Our target was a DUF1488 domain-containing protein from the pseudomallei group: MSVMKISFPQDPPPEYCARDLVVAFPALVDGEYVQCAITAEALEDHFGAASLKEDDLLTAFDLHRGKIEHAARRMLDEIGGKPVLLHSGFFRFLYE

The starting binder was an antibody Fv, numbered here sequentially along each chain: VH: QITLKESGPTLVKPTQTLTLTCTVSGFSLTDYGVHWIRQPPGKALEWLGVIWSDGDTAYNAAFMSRLTITKDNSKNQVVLTMNNMDPVDTATYYCARDSAVTLGFAYWGQGTLVTVSS VL: DIQMTQSPSSLSASVGDRVTITCKASQDISGYLAWYQQKPGKAPKLLIYDASKRHTGVPDRFSGSGYGTDFTFTISSLQPEDIATYFCQQTLSVHGTFGQGTKLEIK

A model of the two together, with the target as the first chain:
């Protein structure tokens, strides 16, 4: 029903979180941060990360940022602007 | 090693303009935004504004009429300018960098106390 | 704006005591809450983010909990070096709002 204004700010830039094995990247939803992340496994499985090392994960993210942000946007719309974690399984259905 | 350091005058007279410089190292201003936050003695921290990596700014509405944040990417410097200083603006001024992981401020300068008095 | 109300404003405790500080948000902020330690004359130090996650290098005696509007910060066994003022911050919005602080002293 509501139309959310979703953007992906350049700042702070995507950042590897070793604790959770994700690359974190915030969205702005109606002027408020919503945490988004993509798993290291999803980056390796679907976005060509050469390894699970931080530099390789961030490189894969940067090369495919548009697709990853688009997936995050679709999920934010679907779950009403709540935090999003993009797993490998999500991409299996979306991008075959 | 990520560091930020504030520099500038410690005493300013009422109605004068304050100019503070934040010098950063360990990261690029083309990649990260830098925030300014102040703390009046014995009071809460107040967010003043941010300059983003692309040069866009956002300001706390309470200050936006007299506050300007600029930067020089090649010098690793972010500059706060605040016009028409008043004794209530006496505070310690900090620059800080945020984080995509924490969304809070993981990196702070040491701060500089600015006193506004005759 | 989202207002953050901390209690108590000051607290005196003995070494070894469990210390609890609370923070209340004026609206639902989910888990977007940070806790900072600030020693006199020093910049704030990030201790806890996402309400409950310890920042790198933070001792495990520091913990946080809560979701929505009511949040708790705990020091499980107070140490002499923990004398400081502690602040919460909502991290939901771009320019997060800070609590007024809790000054912690040793008896």

The site took in the target's loop from Gln10 to Pro13, the strand carrying Glu15 and Cys17, the charged pair Arg19 and Asp20, and Pro26 with the stretch from Glu32 to Gln35. All the structures and changes in binding you will hear about came from computation, with nothing measured.

## Mutant 1

Heavy-chain p.Gly33Ser replaced a CDR-H1 glycine that only grazed target Asp11. In predicted binding, it was neither a gain nor a loss, so the starting Fv remained the working design. Serine grazed Asp11 too, and heavy-chain Leu103 picked up target Gln35. A small side chain apparently fitted.

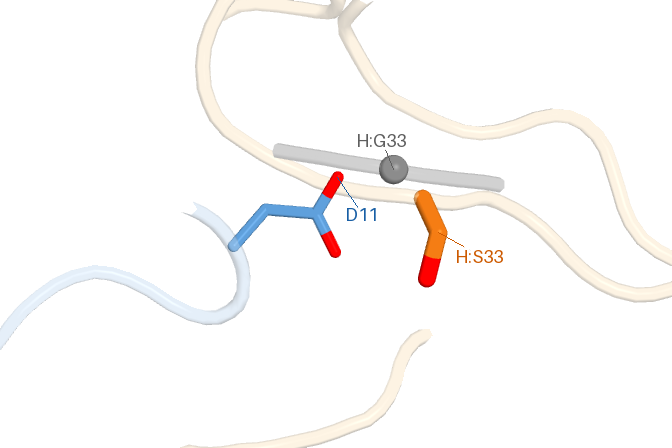
Heavy-chain p.Gly33Ser beside target Asp11, with the old residue gray, the new one orange and the target blue. In every panel, a dashed line is a polar contact in that particular model; a bond that most other predictions lack is treated as absent in the text.

## Mutant 2

Heavy-chain p.Val101Trp enlarged a CDR-H3 valine that lay against target Glu15 and Cys17, its backbone hydrogen-bonded to target Gln35. In the model, this looked like a far worse binder than the working design. It found no reliable placement, probably because the indole was too bulky.

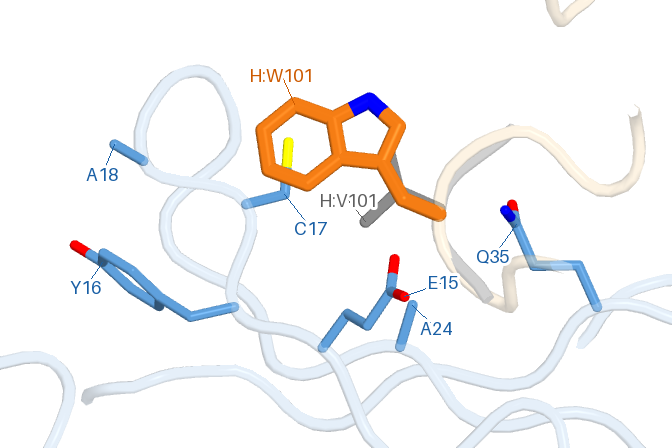
Heavy-chain p.Val101Trp with target Glu15, Cys17 and Gln35.

## Mutant 3

Heavy-chain p.Ser99Gly/p.Ala100Leu changed a serine hydrogen-bonded to target Glu15, and an alanine that touched target Pro12 and bonded through its backbone to Glu15 and Gln35. Predicted binding dropped steeply. No dependable complex emerged, and the lost hydroxyl, the added bulk or both could have been responsible.

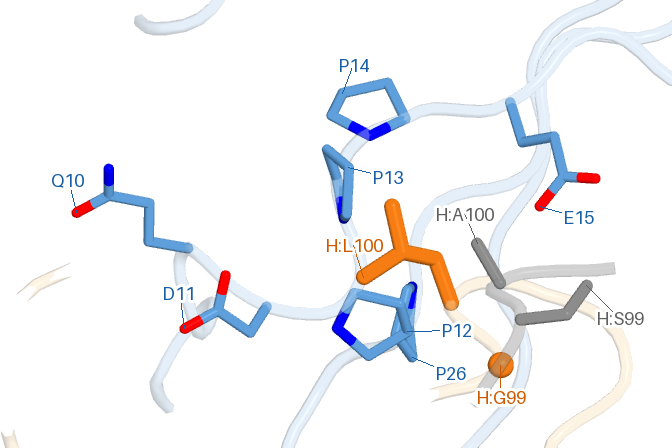
Heavy-chain p.Ser99Gly/p.Ala100Leu, overlaid on the earlier pose, near target Pro12, Glu15 and Pro26.

## Mutant 4

Consider heavy-chain p.Ser53Ile, at a CDR-H2 serine that held target Asp11 through backbone and side-chain hydrogen bonds. It was predicted to worsen binding greatly, leaving the docking uncertain. Isoleucine has no hydroxyl and likely made a poor neighbour for a carboxylate.

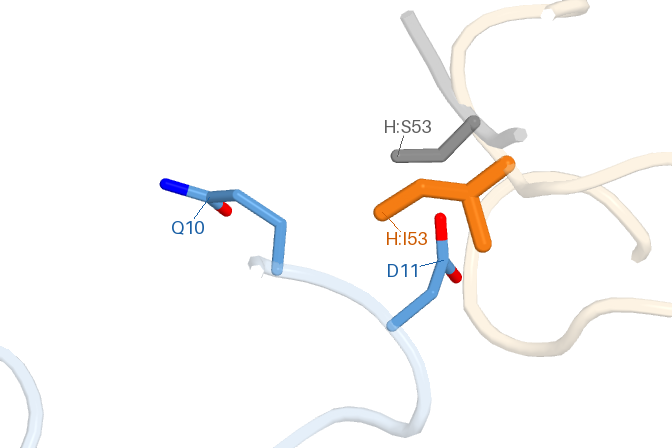
Heavy-chain p.Ser53Ile with target Gln10 and Asp11.

## Mutant 5

Heavy-chain p.Ser99Gly/light-chain p.Tyr49Leu removed the serine partnering target Glu15 and a framework tyrosine that brushed target Arg19. What the pair did to modelled binding was weaken it severely, with no trustworthy arrangement. Suspicion again fell on losing the serine, though that replacement was not isolated.

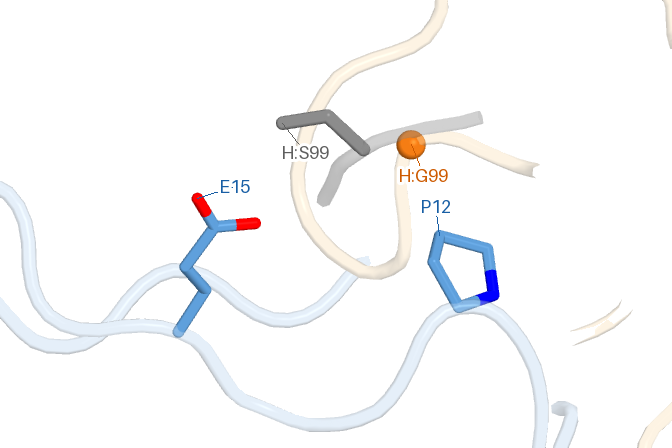
Heavy-chain p.Ser99Gly, overlaid on the earlier pose, near target Pro12 and Glu15.

## Mutant 6

Light-chain p.Lys53His replaced a CDR-L2 lysine that rested on target Arg19 and formed a salt bridge with Asp20. For predicted binding, it was a long step backward from the working design. The complex was poorly defined; histidine, shorter and mostly neutral, presumably lacked the reach or the charge.

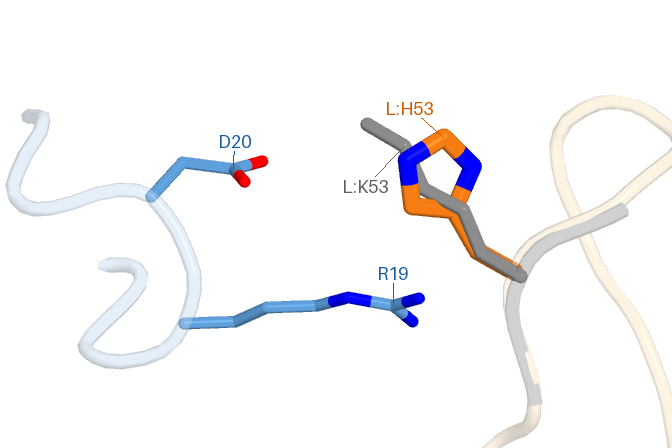
Light-chain p.Lys53His, overlaid on the earlier pose, near target Arg19 and Asp20.

## Mutant 7

Heavy-chain p.Gly33Thr returned to the glycine skimming target Asp11. Computationally, this looked like a much poorer binder than the working design, and it had no convincing fit. Since serine had been tolerated, threonine's extra methyl group probably exceeded the available room.

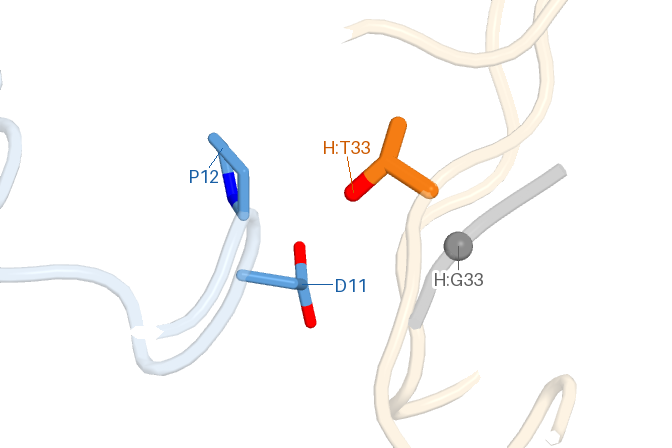
Heavy-chain p.Gly33Thr with target Asp11 and Pro12.

## Mutant 8

Heavy-chain p.Tyr32Phe/p.Ser99Met altered the tyrosine lying on target Pro13 and the serine bonded to target Glu15. Computed binding fell sharply, and the contacts could not be trusted. Phenylalanine kept the ring whereas methionine gave up a small hydrogen-bond donor, making position 99 the likelier, though unproven, cause.

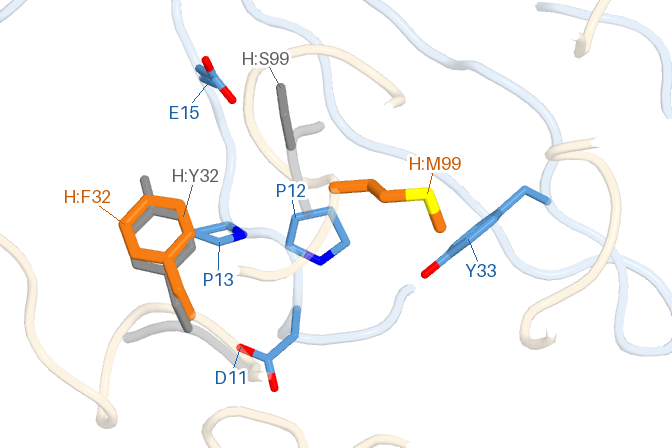
Heavy-chain p.Tyr32Phe/p.Ser99Met, overlaid on the earlier pose, near target Pro13 and Glu15.

## Mutant 9

Now take heavy-chain p.Gly33Asp, at that same glycine on the fringe of target Asp11. It greatly worsened predicted binding and yielded no credible complex. Crowding may again have mattered, perhaps compounded by repulsion between carboxylates.

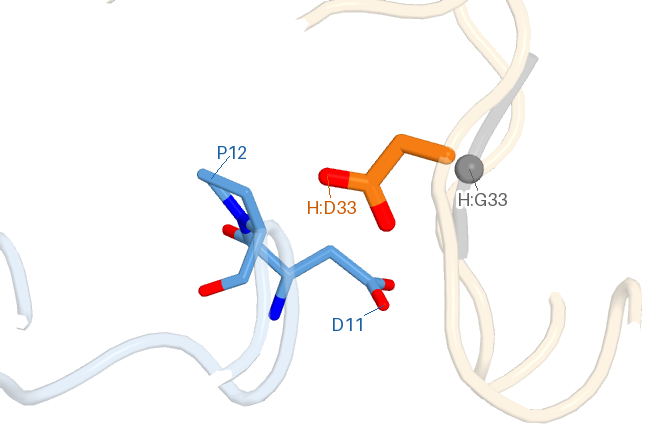
Heavy-chain p.Gly33Asp, overlaid on the earlier pose, near target Asp11 and Pro12.

## Mutant 10

Heavy-chain p.Asp98Leu/light-chain p.Leu92Ser changed an aspartate against target Pro12, and a CDR-L3 leucine that leaned on target Glu32 and shared a backbone hydrogen bond with Tyr33. What this did to predicted binding was strengthen it, and the mutant became the working design.

Heavy-chain Leu98 touched target Pro12 and Tyr33, while heavy-chain Ala100 gained target Pro26. Light-chain Ser92 kept the backbone bond and added a hydrogen bond to target Glu32. Each side chain seemed better matched, nonpolar against rings and polar beside an acid, but neither could take sole credit.

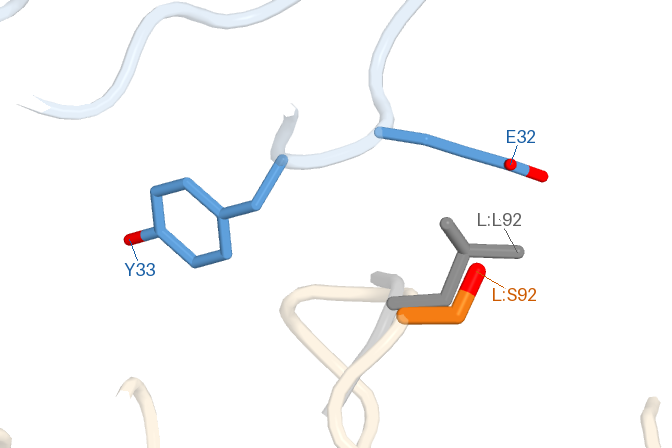
Light-chain p.Leu92Ser with target Glu32 and Tyr33.

## Mutant 11

Light-chain p.Thr91Leu replaced a threonine in marginal contact with target Tyr33. In modelled binding, it was a large step backward from the new working design.

Leucine's own contact stayed marginal, but heavy-chain Leu98 lost target Pro12 and Tyr33, and heavy-chain Ala100 lost target Pro26. New contacts, including a salt bridge from heavy-chain Arg97 to target Glu15, did not compensate. The larger residue may have displaced CDR-H3.

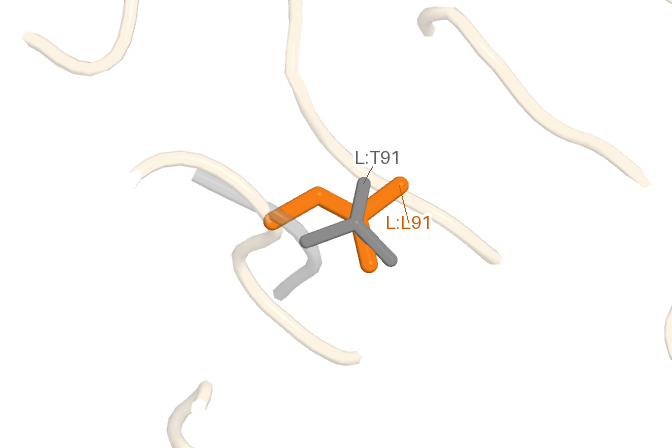
Light-chain p.Thr91Leu, with no target residue near enough to draw.

## Mutant 12

Heavy-chain p.Ala100Asn/light-chain p.Val94Ser changed the alanine nestled against target Pro12 and Pro26 and a valine against target Tyr33. By prediction, this looked like a far weaker binder than the working design. Its position on the target was unresolved; either polar newcomer could have spoiled nonpolar packing.

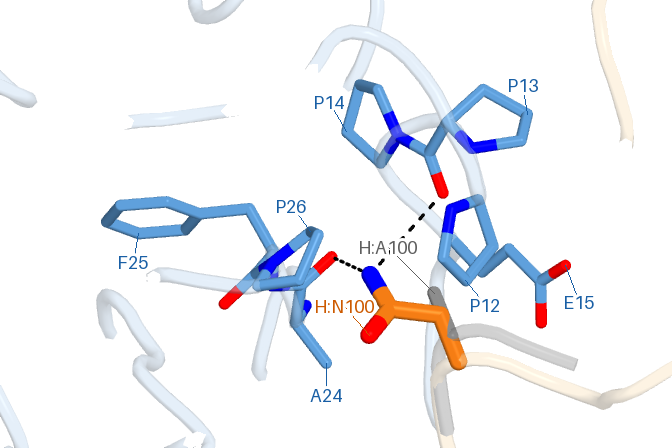
Heavy-chain p.Ala100Asn with target Pro12, Glu15 and Pro26.

## Mutant 13

Heavy-chain p.Asp31Tyr/light-chain p.Ser92Tyr replaced an aspartate skirting target Gln10, Asp11 and Pro13, and the serine bonded to target Glu32 and Tyr33. Expected binding dropped a long way.

Heavy-chain Tyr31 remained peripheral. Light-chain Tyr92 lay against target Glu32 but lost the serine's hydrogen bonds, including the backbone one. That loss plausibly outweighed contacts gained elsewhere, although the heavy-chain replacement may have contributed.

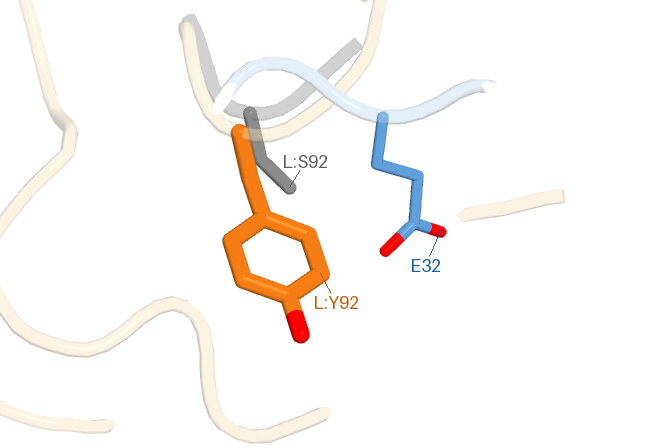
Light-chain p.Ser92Tyr with target Glu32.

## Mutant 14

Consider heavy-chain p.Asp56Ser, at a CDR-H2 position with no lasting contact with the target. It improved predicted binding and was carried into the working design. Serine made no consistent contact either, so the contacts offered no explanation. Shedding negative charge when facing an acidic target was one possibility.

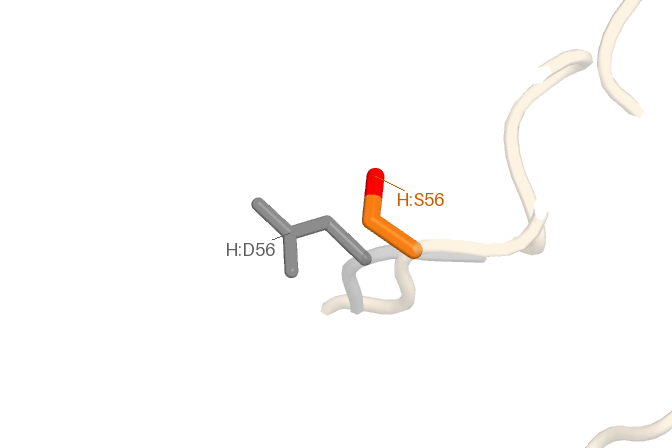
Heavy-chain p.Asp56Ser, with no target residue near enough to draw.

## Mutant 15

Light-chain p.Ile29Phe/p.His55Ala changed residues in CDR-L1 and CDR-L2, neither in regular contact with the target. What they did to computed binding was strengthen it greatly, and both were kept.

Within the light chain, Phe29 only brushed target Glu32 and Ala55 stayed clear. However, light-chain Ser30 now hydrogen-bonded to target Glu32 and the backbone of Tyr33, and light-chain Tyr32 met target Tyr33. CDR-L1 may have settled closer to that strand, though the replacements were never separated.

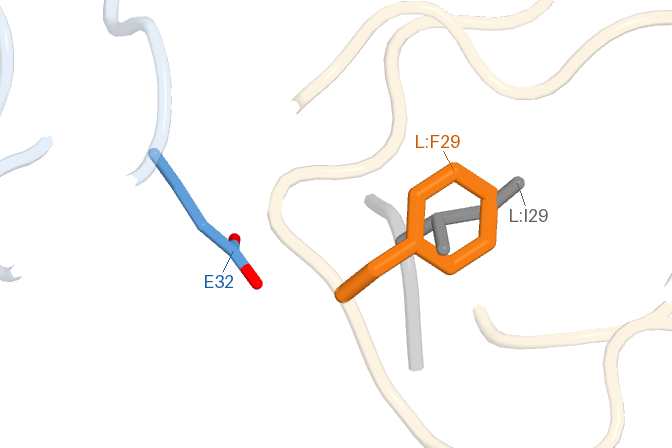
Light-chain p.Ile29Phe with target Glu32.

## What this target wanted

Mutant 15 was the best overall, predicted to bind far better than the start. It carried heavy-chain p.Asp56Ser/p.Asp98Leu and light-chain p.Ile29Phe/p.His55Ala/p.Leu92Ser.

Its sequence was: VH: QITLKESGPTLVKPTQTLTLTCTVSGFSLTDYGVHWIRQPPGKALEWLGVIWSDGSTAYNAAFMSRLTITKDNSKNQVVLTMNNMDPVDTATYYCARLSAVTLGFAYWGQGTLVTVSS VL: DIQMTQSPSSLSASVGDRVTITCKASQDFSGYLAWYQQKPGKAPKLLIYDASKRATGVPDRFSGSGYGTDFTFTISSLQPEDIATYFCQQTSSVHGTFGQGTKLEIK

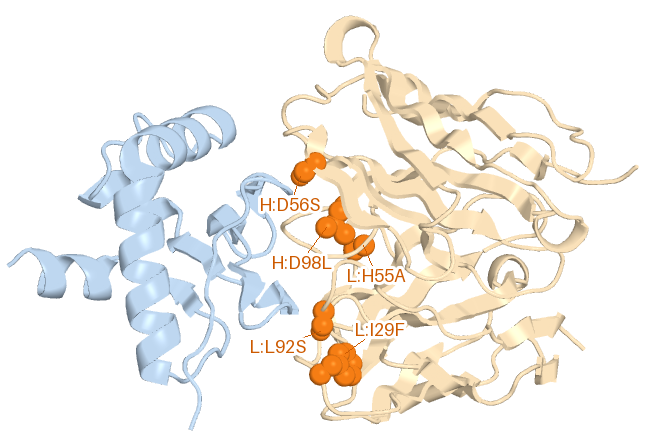
The final complex, with the target pale blue, the binder pale orange and side chains changed from the start as orange spheres.

So what should you take away? In the heavy chain, the predictions favored a compact CDR-H3 core: Ser99 offering a hydroxyl to target Glu15, with small, nonpolar Ala100 and Val101 making backbone bonds to target Gln35. On either side, the hydrophobic Leu98 and Leu103 covered target Pro12, Pro26 and Tyr33. At target Asp11 and Pro13, they favored heavy-chain aromatics at 32 and 52, serine at 53, and glycine or serine at 33. Serine also beat aspartate at heavy-chain 56.

In the light chain, they favored Ser30 and Ser92 hydrogen-bonding to the backbone of target Tyr33, with aromatic Tyr32 and nonpolar Val94 supplying the packing, and Phe29 and Ala55 taken as a pair. Light-chain Lys53 stayed against target Arg19. Its salt bridge was absent from the final model, as was the bond from light-chain Ser92 to target Glu32, so neither appeared essential.

The predictions disfavored mutants that added bulk at heavy-chain 33, 100 or 101 or light-chain 91 or 92, removed the hydroxyl at heavy-chain 53 or 99, or put histidine at light-chain 53. Several of those warnings came from paired replacements and were correspondingly less certain.